User: An arginine marks out this site: it sits on a strand of the target, its positive charge surrounded by greasy neighbours. The target is the MJ1316 RNA cyclic group end recognition domain-containing protein from a Thermoprotei archaeon, and the binder is an antibody Fv. These are the starting sequences, numbered sequentially along each chain.
Target: MTCVFYKYVVFRLRDFFNKVIWDPRERPEDYVVIFLSRGAPDDREIVSLKNLIKVYHRGFEIRTESGVKYIPFHRIIRIVNIREGKIIFSSPRLDKRDDEARKG
Starting heavy and light chains: VH: QVQLVQSGAEVKKPGASVKLSCKASGYISIVDFIHWVRQAPGQSLEWLGWINLNTGATQYSQKFQDRVTITRDTSARTSYMELSSLRSGDTAVYFCARRNLLSPGYYLDYWGKGTLVTVSS VL: DIQMTQSPDSLAVSLGERATINCKSSQSLFFDVDGKNRLAWYQQKPGQPPKVLIYWASRRESGVPDRFSASGSGTDFTLTISSLQAADVAVYYCHQYLELPTTFGQGTKVEIK

The predicted pose of the binder on its target:
């Protein structure tokens, strides 16, 4: 289950990031990515895809205040569209881990 | 934590406009959205629209889009909602509420106390 | 637009007894992106704004007593108060936040019998 689902998640994210960087009709500034970042407040960091540089098989490069950072897809917690006010991706593993609940 | 402080009650005549305010205390990020929702006496809640205080982006209920305008003052962390061409059916308590797209459930979690608008001749 | 229908419109329950409120949506509230149902339950007392009790159809918000529970998925949802207390007298709303316009049920008034 986890292994298969992880592969599916990575595949969809790569397609999404490629669409954002290469489709001229996409507005990268509409997208915000929240990812796991040890040491940051609440172990989370936020970046705008306005600063997206390059997409790899398993992650992406983003320009931050401290320079260029590589972020693996598996560290992504959520992706939101701030123009539409919608969540477009939620990590099955990371977004559920803060929930203590055994939700069935 | 966020606290939403709303302006005081208003009494208006039919045909007038009203402009209500909602000031956020505490941190408001680019993933925070201020929603406007009204409740007529004895009735359920009805969504009017939202604004992102950081980007200025808005979306409106199709029912109200011709009469409602939602604006902001970013430096004051304040949203305004103006409803024009008032009629007696617009008598309601008008709430502002926050949705944060980073919160676990991202429901409307912080609500103002509401502003009563009474439209009477 | 997604219509939300609650039943009953009002409910009188003796102290310590169980109150059950049902909510039905005109469309599925399941959000396949994260596997969660975009359904919340709110409590509203006179002169106050709504207060969230449950989100994701079944998850109790922090600080909400254990006597509140909820279940359901897709289009059919239930809020249960296992042992009604005087403080639970209020109007209860289900709320879909899957898509805009975000919509509420008509409300269920809970009273002590």
């Amino acid at each position: 289950m986890t292994c298969v689902f992880y592969k599916y998640v990575v595949f969809r994210l790569r397609d999404f990031f490629n669409k954002v960087i290469w489709d001229p009709r996409e507005r990268p500034e509409d997208y915000v990515v929240i990812f796991l970042s040890r040491g940051a407040p609440d172990d989370r960091e936020i970046v705008s895809l306005k600063n997206l540089i390059k997409v790899y098989h398993r992650g992406f490069e983003i320009r931050t205040e401290s320079g260029v950072k590589y972020i693996p897809f598996h560290r992504i917690i959520r992706i939101v569209n701030i123009r539409e006010g919608k969540i477009i991706f939620s990590s099955p593993r990371l977004d559920k881990r803060d929930d203590e609940a055994r939700k069935g | 934590q966020v606290q939403l402080v709303q302006s005081g009650a208003e009494v208006k005549k039919p045909g007038a406009s009203v402009k209500l305010s909602c000031k956020a205390s505490g941190y408001i990020s680019i993933v925070d959205f201020i929603h406007w929702v009204r409740q007529a006496p004895g009735q359920s809640l009805e969504w009017l629209g939202w604004i992102n205080l950081n980007t200025g982006a808005t979306q409106y209920s199709q029912k109200f889009q011709d009469r409602v305008t939602i604006t902001r003052d970013t430096s004051a962390r304040t949203s305004y909602m103006e409803l024009s061409s008032l009629r007696s059916g617009d008598t309601a308590v008008y709430f502002c509420a926050r949705r944060n797209l980073l919160s676990p459930g991202y429901y409307l979690d912080y609500w103002g106390k509401g502003t009563l608008v009474t439209v009477s001749s | 637009d997604i219509q939300m229908t609650q039943s009953p419109d009002s409910l009188a329950v003796s102290l310590g007894e169980r109150a059950t409120i049902n909510c039905k949506s005109s469309q599925s509230l399941f959000f396949d992106v994260d596997g969660k149902n975009r359904l919340a339950w709110y409590q509203q007392k006179p002169g106050q704004p709504p207060k969230v009790l449950i989100y994701w159809a079944s998850r109790r918000e922090s600080g909400v007593p254990d006597r509140f529970s909820a279940s359901g998925s897709g289009t059919d949802f239930t809020l249960t108060i296992s042992s009604l207390q005087a403080a639970d007298v209020a109007v209860y709303y289900c709320h879909q936040y899957l898509e805009l316009p975000t919509t509420f049920g008509q409300g269920t008034k809970v009273e002590i019998k």
What does the antibody do around that arginine?

Advisor: The arginine is target Arg78. Heavy-chain Leu101, Leu102 and Ser103 all hydrogen-bond to it through their backbones, and heavy-chain Tyr106 lies against it. Nearby, heavy-chain Ile30 and Phe33 meet target Val32 and Ile82, while light-chain Arg59 forms a salt bridge with target Asp99. The structures, and the effect of each substitution, are inferred by computation from the modelled interface; nothing here is measured.

User: What would you expect if heavy-chain leucine 101 to isoleucine and light-chain phenylalanine 31 to tryptophan were applied together?

Advisor: Expect much weaker binding, likely, so the parent sequence stays. Leu101 reaches target Val80, Gly85 and Lys86 from the third heavy-chain loop, and Phe31 covers target Ile87 from the first light-chain loop. With both changed, the model finds no reliable arrangement, so no new contacts can be read. Isoleucine is as greasy as leucine, so shape may matter here, but the pair can't be separated.

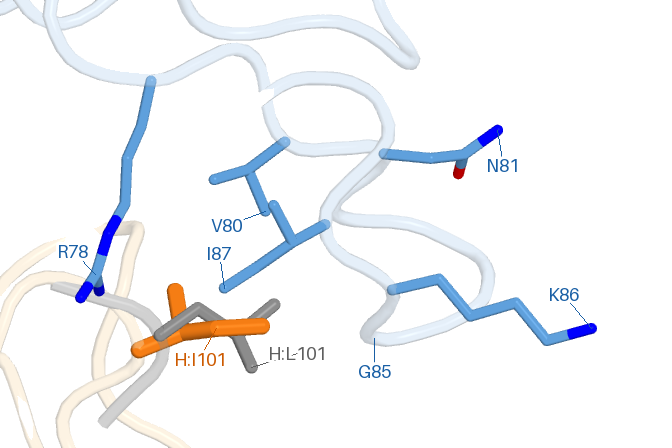
Heavy-chain leucine 101 to isoleucine near target Arg78, Val80 and Ile87, with the old side chain gray, the new one orange and the target's residues blue. Dashes in these pictures mark polar contacts in a single prediction; only those that persist from model to model count as bonds in the text.

User: Is the double mutant with heavy-chain proline 104 to phenylalanine and heavy-chain tyrosine 106 to serine tolerated without loss of affinity?

Advisor: Yes, and predicted affinity even improves; both substitutions carry forward into the parent sequence. Pro104 only grazes target Arg78, whereas Phe104 lies against target Lys96, Arg97 and Glu100. Tyr106 gives up its contacts with Arg78 and Ile87, but Ser106 hydrogen-bonds to Arg78. Light-chain Tyr55 also gains a hydrogen bond to Arg97, and light-chain Arg59 a salt bridge with Glu100. The larger side chain at 104 may help by covering more surface, though the pair shares the credit.

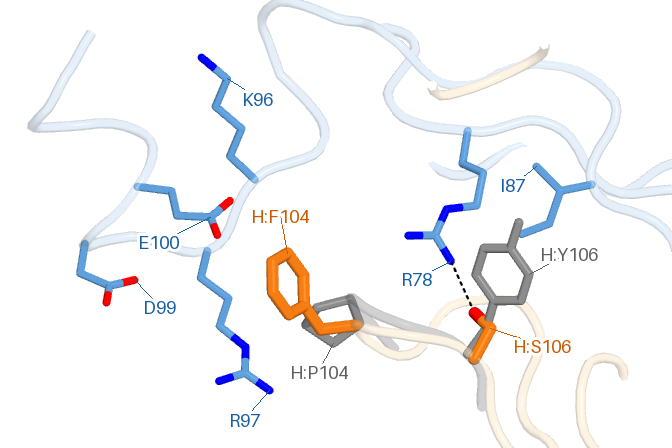
Heavy-chain proline 104 to phenylalanine and tyrosine 106 to serine, beside target Arg78, Lys96, Arg97 and Glu100.

User: Does combining heavy-chain valine 31 to asparagine, leucine 101 to lysine and phenylalanine 104 to histidine improve binding to the target?

Advisor: No, it makes predicted binding much worse, and the parent sequence is kept. Val31 touches target Val32, Leu101 fills its place by Val80, Gly85 and Lys86, and Phe104 covers Lys96, Arg97 and Glu100. The triple mutant has no dependable modelled pose. Lysine 101 would bring a positive charge near target Arg78 and Lys86, a plausible source of repulsion, but three changes came at once.

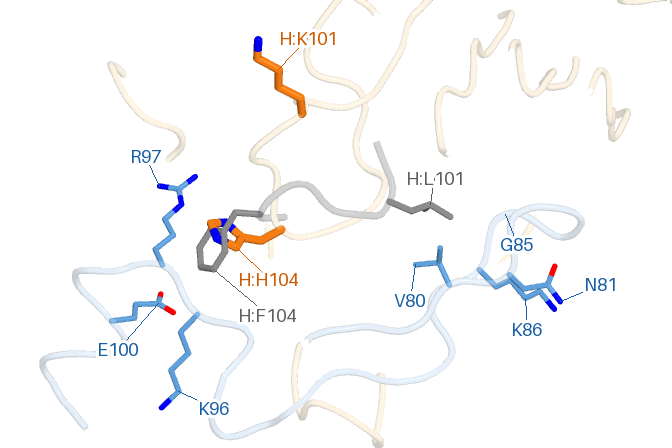
Heavy-chain leucine 101 to lysine and phenylalanine 104 to histidine, laid onto the earlier design's pose near target Val80, Lys86, Lys96 and Arg97.

User: Would the mutant with heavy-chain valine 31 to proline and light-chain arginine 59 to glutamate bind the target less well than the parent sequence?

Advisor: Yes, much less well by prediction, so neither substitution is kept. Val31 rests on target Val32, and light-chain Arg59 pairs with target Glu100. The mutant's complex can't be modelled with confidence. Glutamate 59 would set a negative charge where an acidic target residue had a positive partner, which probably hurts; how much proline 31 adds is unknown.

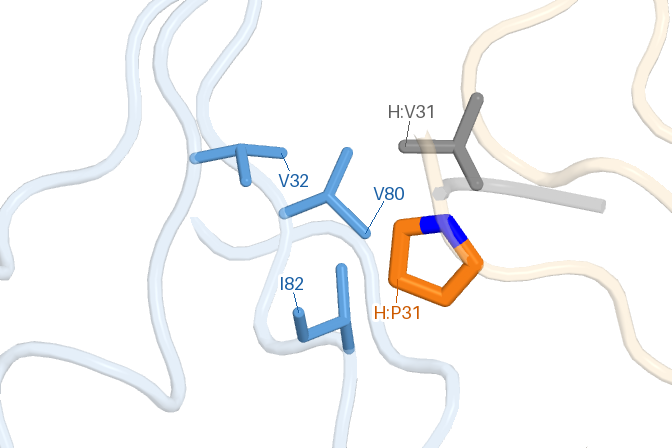
Heavy-chain valine 31 to proline, near target Val32, Val80 and Ile82.

User: What consequence do heavy-chain alanine 57 to valine and heavy-chain phenylalanine 104 to proline have for the binding of the antibody to the target?

Advisor: Almost none; predicted binding is about unchanged, and the parent sequence stands. Ala57 brushes target Ile82 and Arg83, and Val57 sits more firmly on Arg83. Pro104 trades Phe104's contacts for one with Asp98. Ser106 loses its hydrogen bond to Arg78, light-chain Tyr55 its bond to Arg97, and light-chain Arg59 its salt bridge with Glu100. In return, heavy-chain Gln59 hydrogen-bonds to the backbone of Arg83, and light-chain Arg59 reaches Arg102. Gains and losses may simply offset each other.

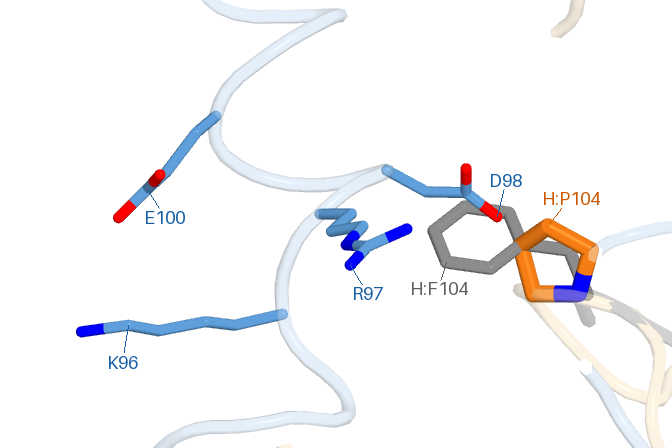
Heavy-chain phenylalanine 104 to proline, near target Lys96, Arg97, Asp98 and Glu100.

User: What would you expect if heavy-chain serine 106 to aspartate and light-chain aspartate 32 to glutamate were applied to the parent sequence?

Advisor: Expect stronger binding, probably; both substitutions join the parent sequence. Ser106 hydrogen-bonds to target Arg78, while Asp106 makes only light contact with Arg78 and Ile87. Light-chain residue 32 has no steady target contact in either form. Heavy-chain Ile30, Val31 and Trp50 gain contacts with Ile46, Val80 and Gly85, but Leu102 and Ser103 lose their backbone hydrogen bonds to Arg78. An acid near an arginine may help through charge, though the contacts alone don't account for the gain.

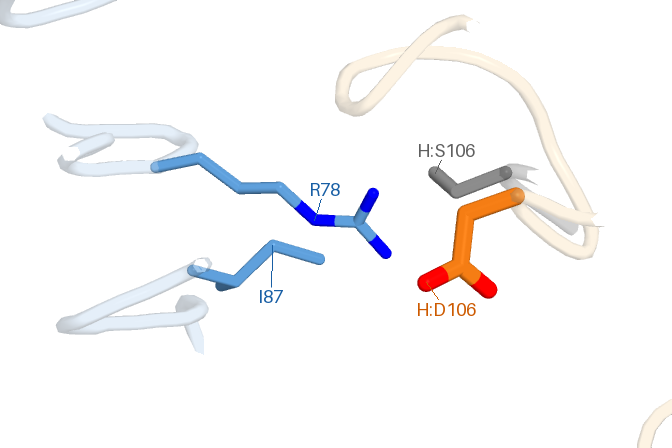
Heavy-chain serine 106 to aspartate, beside target Arg78 and Ile87.

User: Is the pairing of heavy-chain phenylalanine 33 to tyrosine with phenylalanine 104 to proline tolerated without loss of affinity?

Advisor: Yes, tolerated, with predicted affinity about unchanged; the parent sequence stays. Tyr33 keeps Phe33's contacts with target Ile82 and Gly85 and adds a hydrogen bond to the backbone of Ile82. Pro104 leaves Asp98 for Arg97, and its backbone hydrogen-bonds to Arg78, as does that of Ser103. Against that, Ile30 loses Ile46, Trp50 loses Gly85 and Leu101 loses Ile87. The new polar contacts may roughly pay for the lost packing.

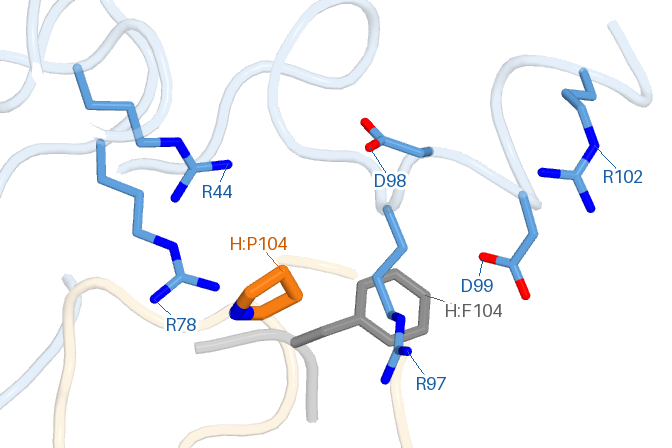
Heavy-chain phenylalanine 104 to proline, near target Arg78, Arg97 and Asp98.

User: Does the triple mutant with heavy-chain tryptophan 50 to tyrosine, light-chain phenylalanine 31 to tyrosine and light-chain serine 62 to alanine improve binding to the target?

Advisor: No, it makes predicted binding worse, and the parent sequence is retained. Trp50 spreads over target Arg83, Glu84 and Gly85; Tyr50 instead hydrogen-bonds to their backbones. Light-chain Tyr31 still covers Ile87 and adds a hydrogen bond to its backbone, while residue 62 only skims Arg102 before and after. Ile30, Leu101 and Leu102 lose contacts with Ile46, Ile87 and Arg44. The smaller ring at 50 may cover less surface, but no single change can be blamed.

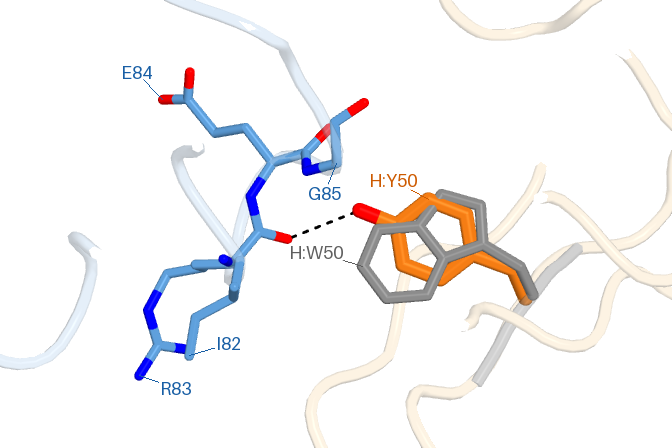
Heavy-chain tryptophan 50 to tyrosine, near target Arg83, Glu84 and Gly85.

User: Would the mutant with heavy-chain glutamine 59 to tyrosine, leucine 102 to tryptophan and aspartate 106 to valine bind the target less well than the parent sequence?

Advisor: Yes, far less well by prediction, so the parent sequence remains. Gln59 grazes target Arg83 and Glu84, but Tyr59 has no steady contact. Trp102 keeps Leu102's hold on Ile34 and Arg44, adds Ile46, and hydrogen-bonds to Arg78 through its backbone. Val106 rests on Ile87. The antibody also settles differently, and Ile30, Trp50 and Leu101 lose contacts with Ile46, Gly85 and Ile87. A bulky tryptophan may force that shift, though the other two changes could contribute.

User: What consequence do heavy-chain phenylalanine 33 to leucine, phenylalanine 104 to aspartate and aspartate 106 to leucine have together?

Advisor: Predicted binding becomes much weaker, and none of the three is adopted. In the parent sequence, Phe33 sits on target Ile82 and Gly85, Phe104 on Asp98, and Asp106 lightly by Arg78 and Ile87. The mutant gives no trustworthy complex. Aspartate 104 would place an acid near target Asp98, while leucine 106 removes one near Arg78; both could be unfavourable, but the trial can't apportion the loss.

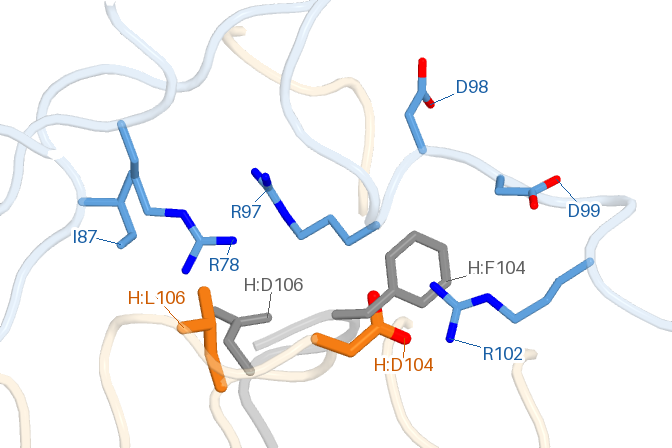
Heavy-chain phenylalanine 104 to aspartate and aspartate 106 to leucine, near target Arg78, Ile87, Arg97 and Asp98.

User: What would you expect if heavy-chain isoleucine 30 to tyrosine and leucine 101 to threonine were introduced?

Advisor: Expect weaker binding, likely; the parent sequence is unchanged. Ile30 touches target Val32, Ile46 and Ile82, but Tyr30 only skims Ile82. Thr101 keeps the backbone hydrogen bond to Arg78 and contacts with Val80 and Ile87, but loses Gly85 and Lys86. Phe104 also lets go of Asp98. Small gains, including a backbone hydrogen bond from Leu102 to Arg44, don't appear to compensate. Losing greasy surface at both positions is a likely reason.

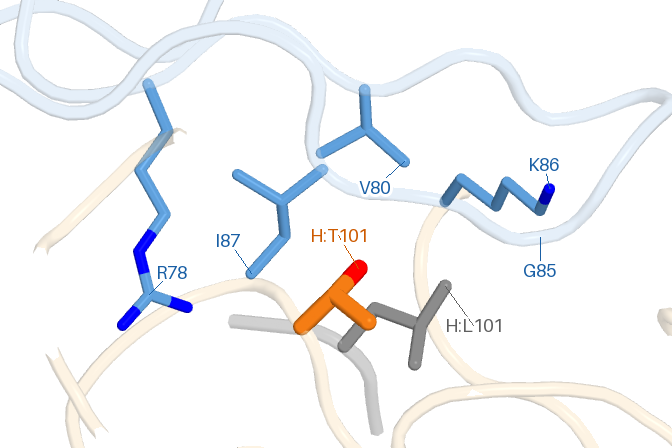
Heavy-chain leucine 101 to threonine, near target Arg78, Val80, Gly85 and Ile87.

User: Is the combination of heavy-chain glutamine 59 to lysine, heavy-chain phenylalanine 104 to methionine and light-chain lysine 36 to glutamate tolerated without loss of affinity?

Advisor: Yes, and predicted affinity improves; all three enter the parent sequence. Gln59 only brushes target Arg83 and Glu84, while Lys59 forms a salt bridge with Glu84 despite the like charge of Arg83 nearby. Met104 exchanges Asp98 for Lys96 and Asp99. Light-chain Lys36 has no steady contact, but Glu36 forms a salt bridge with Lys96. The new opposite-charge pairs probably help, though the trial doesn't rank the three.

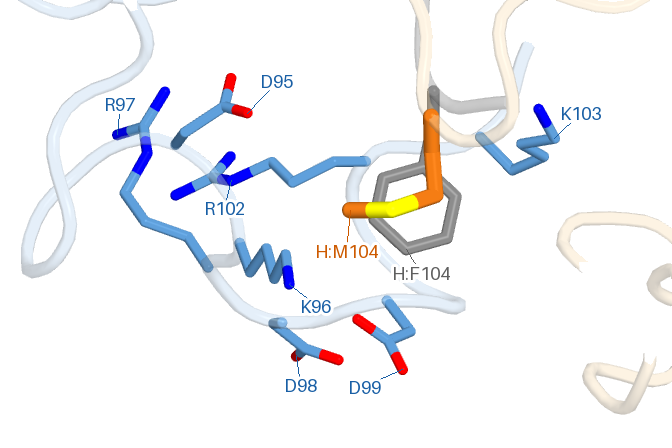
Heavy-chain phenylalanine 104 to methionine, near target Lys96, Asp98 and Asp99.

User: Does pairing heavy-chain phenylalanine 33 to tyrosine with asparagine 52 to methionine improve binding to the target?

Advisor: No, it makes predicted binding far worse, and the parent sequence holds. Tyr33 again keeps target Ile82 and Gly85 and hydrogen-bonds to the backbone of Ile82. Asn52 barely meets Ile82, whereas Met52 presses against it. Ile30 loses Ile82, Trp50 loses Glu84, and Val31 moves from Val80 to Val32. These modest shifts don't explain so large a drop.

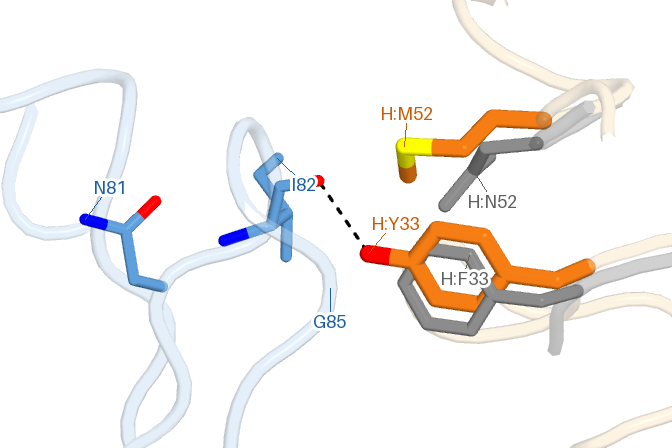
Heavy-chain phenylalanine 33 to tyrosine and asparagine 52 to methionine, near target Ile82 and Gly85.

User: Would the mutant with heavy-chain phenylalanine 33 to leucine, heavy-chain lysine 59 to glutamine and light-chain glutamate 36 to lysine bind less well than the parent sequence?

Advisor: Yes, less well by prediction, so the parent sequence stays. Leu33 only touches target Gly85 lightly and loses Ile82. Gln59 gives up the salt bridge with Glu84. Light-chain Lys36 swaps its partner from Lys96 to Asp95, and light-chain Arg59 also pairs with Asp95. Lost ring contact at 33 and lost charge pairing at 59 are both plausible causes.

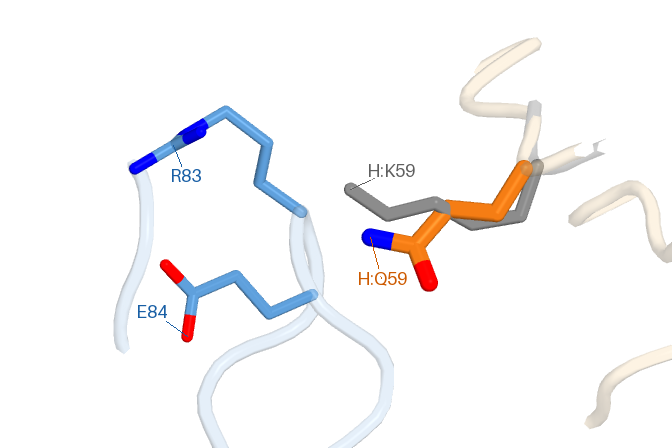
Heavy-chain lysine 59 to glutamine, near target Arg83 and Glu84.

User: What consequence do heavy-chain leucine 102 to tyrosine and tyrosine 110 to arginine have for binding?

Advisor: Little or none; predicted binding is about unchanged, and the parent sequence is kept. Tyr102 retains target Ile34 and Arg44, adds Ile46, and hydrogen-bonds to Arg44 through its backbone. Residue 110 has no steady target contact in either form. The extra contacts at 102 bring no visible gain, and the structure doesn't say why.

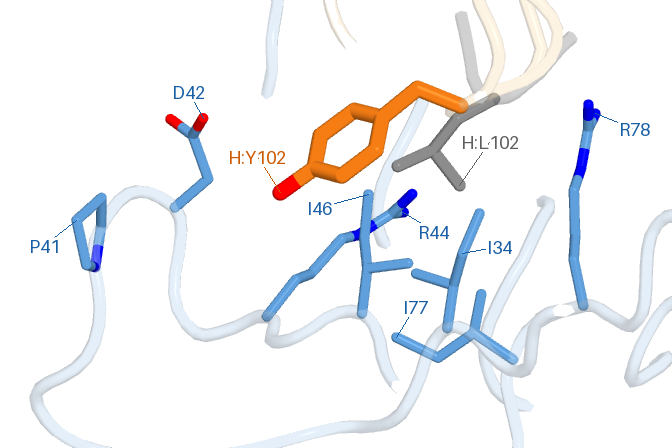
Heavy-chain leucine 102 to tyrosine, near target Ile34, Arg44 and Ile46.

User: What would you expect if heavy-chain tyrosine 107 to proline and light-chain glutamate 36 to lysine were applied?

Advisor: Expect roughly unchanged binding, by prediction; the parent sequence stays. Tyr107 hydrogen-bonds to target Lys103, and Pro107 has no steady contact. Light-chain Lys36 loses the salt bridge with Lys96. Met104 moves from Asp99 to Arg97, and light-chain Val33 gains Ile87. Both lost polar contacts seem to be worth little, perhaps because they are exposed to water.

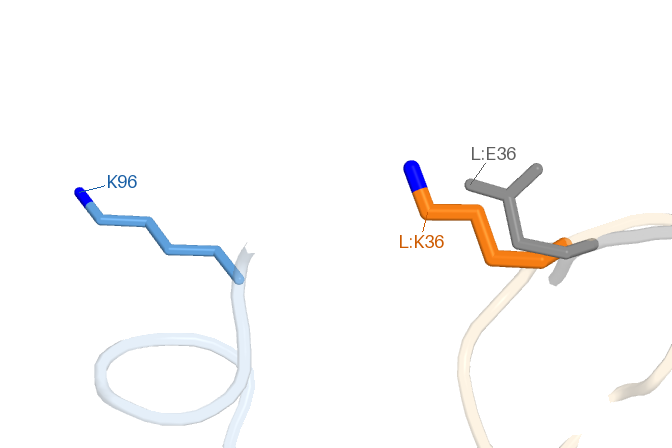
Light-chain glutamate 36 to lysine, near target Lys96.

User: Is heavy-chain tyrosine 107 to asparagine, together with light-chain phenylalanine 31 to isoleucine, tolerated without loss of affinity?

Advisor: Yes, tolerated, with predicted affinity about unchanged, and the parent sequence stands. Asn107 merely grazes target Lys103, losing the hydrogen bond. Light-chain Ile31 no longer holds Ile87, and Leu101 loses that residue too, but light-chain Val33 picks it up. That greasy replacement contact may cushion the loss.

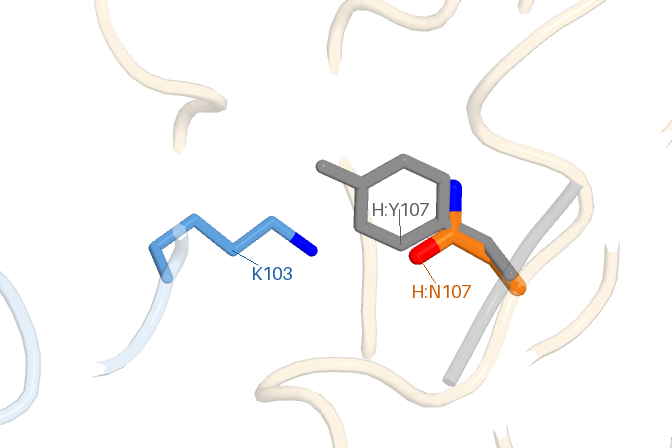
Heavy-chain tyrosine 107 to asparagine, near target Lys103.

User: Does joining heavy-chain leucine 101 to proline with light-chain tyrosine 55 to valine improve binding to the target?

Advisor: No, it makes predicted binding much worse, and neither is kept. Leu101 touches target Val80, Gly85, Lys86 and Ile87 and hydrogen-bonds to Arg78 through its backbone; light-chain Tyr55 lies on Lys103. The mutant yields no convincing complex. Proline is rigid and has no backbone N–H, so it may disturb the loop, but valine 55 remains a possible contributor.

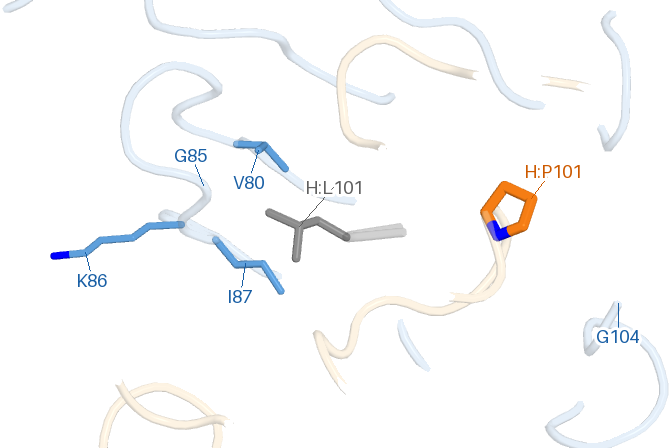
Heavy-chain leucine 101 to proline, laid onto the earlier design's pose near target Val80, Gly85, Lys86 and Ile87.

User: Which sequence comes out best overall?

Advisor: The parent sequence carrying heavy-chain Lys59, Met104 and Asp106 with light-chain Glu32 and Glu36. It is predicted to bind far better than the starting antibody.
Best heavy and light chains: VH: QVQLVQSGAEVKKPGASVKLSCKASGYISIVDFIHWVRQAPGQSLEWLGWINLNTGATKYSQKFQDRVTITRDTSARTSYMELSSLRSGDTAVYFCARRNLLSMGDYLDYWGKGTLVTVSS VL: DIQMTQSPDSLAVSLGERATINCKSSQSLFFEVDGENRLAWYQQKPGQPPKVLIYWASRRESGVPDRFSASGSGTDFTLTISSLQAADVAVYYCHQYLELPTTFGQGTKVEIK

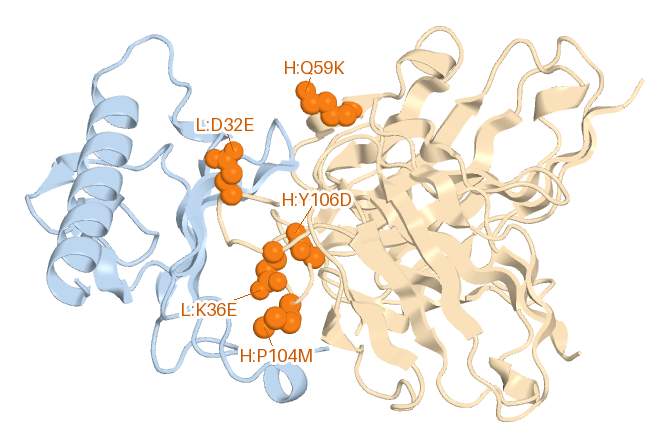
The whole final complex, with the target pale blue, the antibody pale orange and the side chains that differ from the start shown as orange spheres.

User: So what does this target want from a binder?

Advisor: The predictions favor a greasy core with charges matched around it. Heavy-chain Leu101 is the clearest anchor, against target Val80, Gly85, Lys86 and Ile87: isoleucine, lysine, threonine and proline all do worse there, though always alongside another change. Heavy-chain Ile30, Val31 and Phe33 suit the greasy patch of Val32, Val80 and Ile82. Polar or proline replacements at 30 and 31 appear only in weaker mutants, as does leucine at 33; tyrosine at 33 is neutral in one pairing and poor in another. A broad tryptophan at heavy-chain 50 is also favored, on less evidence.

Around that core, the predictions favor a positive side chain at heavy-chain 59 facing Glu84, an acid at heavy-chain 106 near Arg78, and a positive charge at light-chain 59 near Asp99. Each rests on combined substitutions. Heavy-chain 104 is forgiving: proline, phenylalanine and methionine all serve, while histidine and aspartate appear only in failed combinations. Leucine or tyrosine suits heavy-chain 102. Heavy-chain Tyr107 and light-chain Phe31 and Glu36 look replaceable.

What to avoid, then, is disturbing Leu101, putting polar groups or proline into the greasy patch, or setting like charges against each other. Nor should contacts simply be counted: several mutants gain them without any predicted benefit.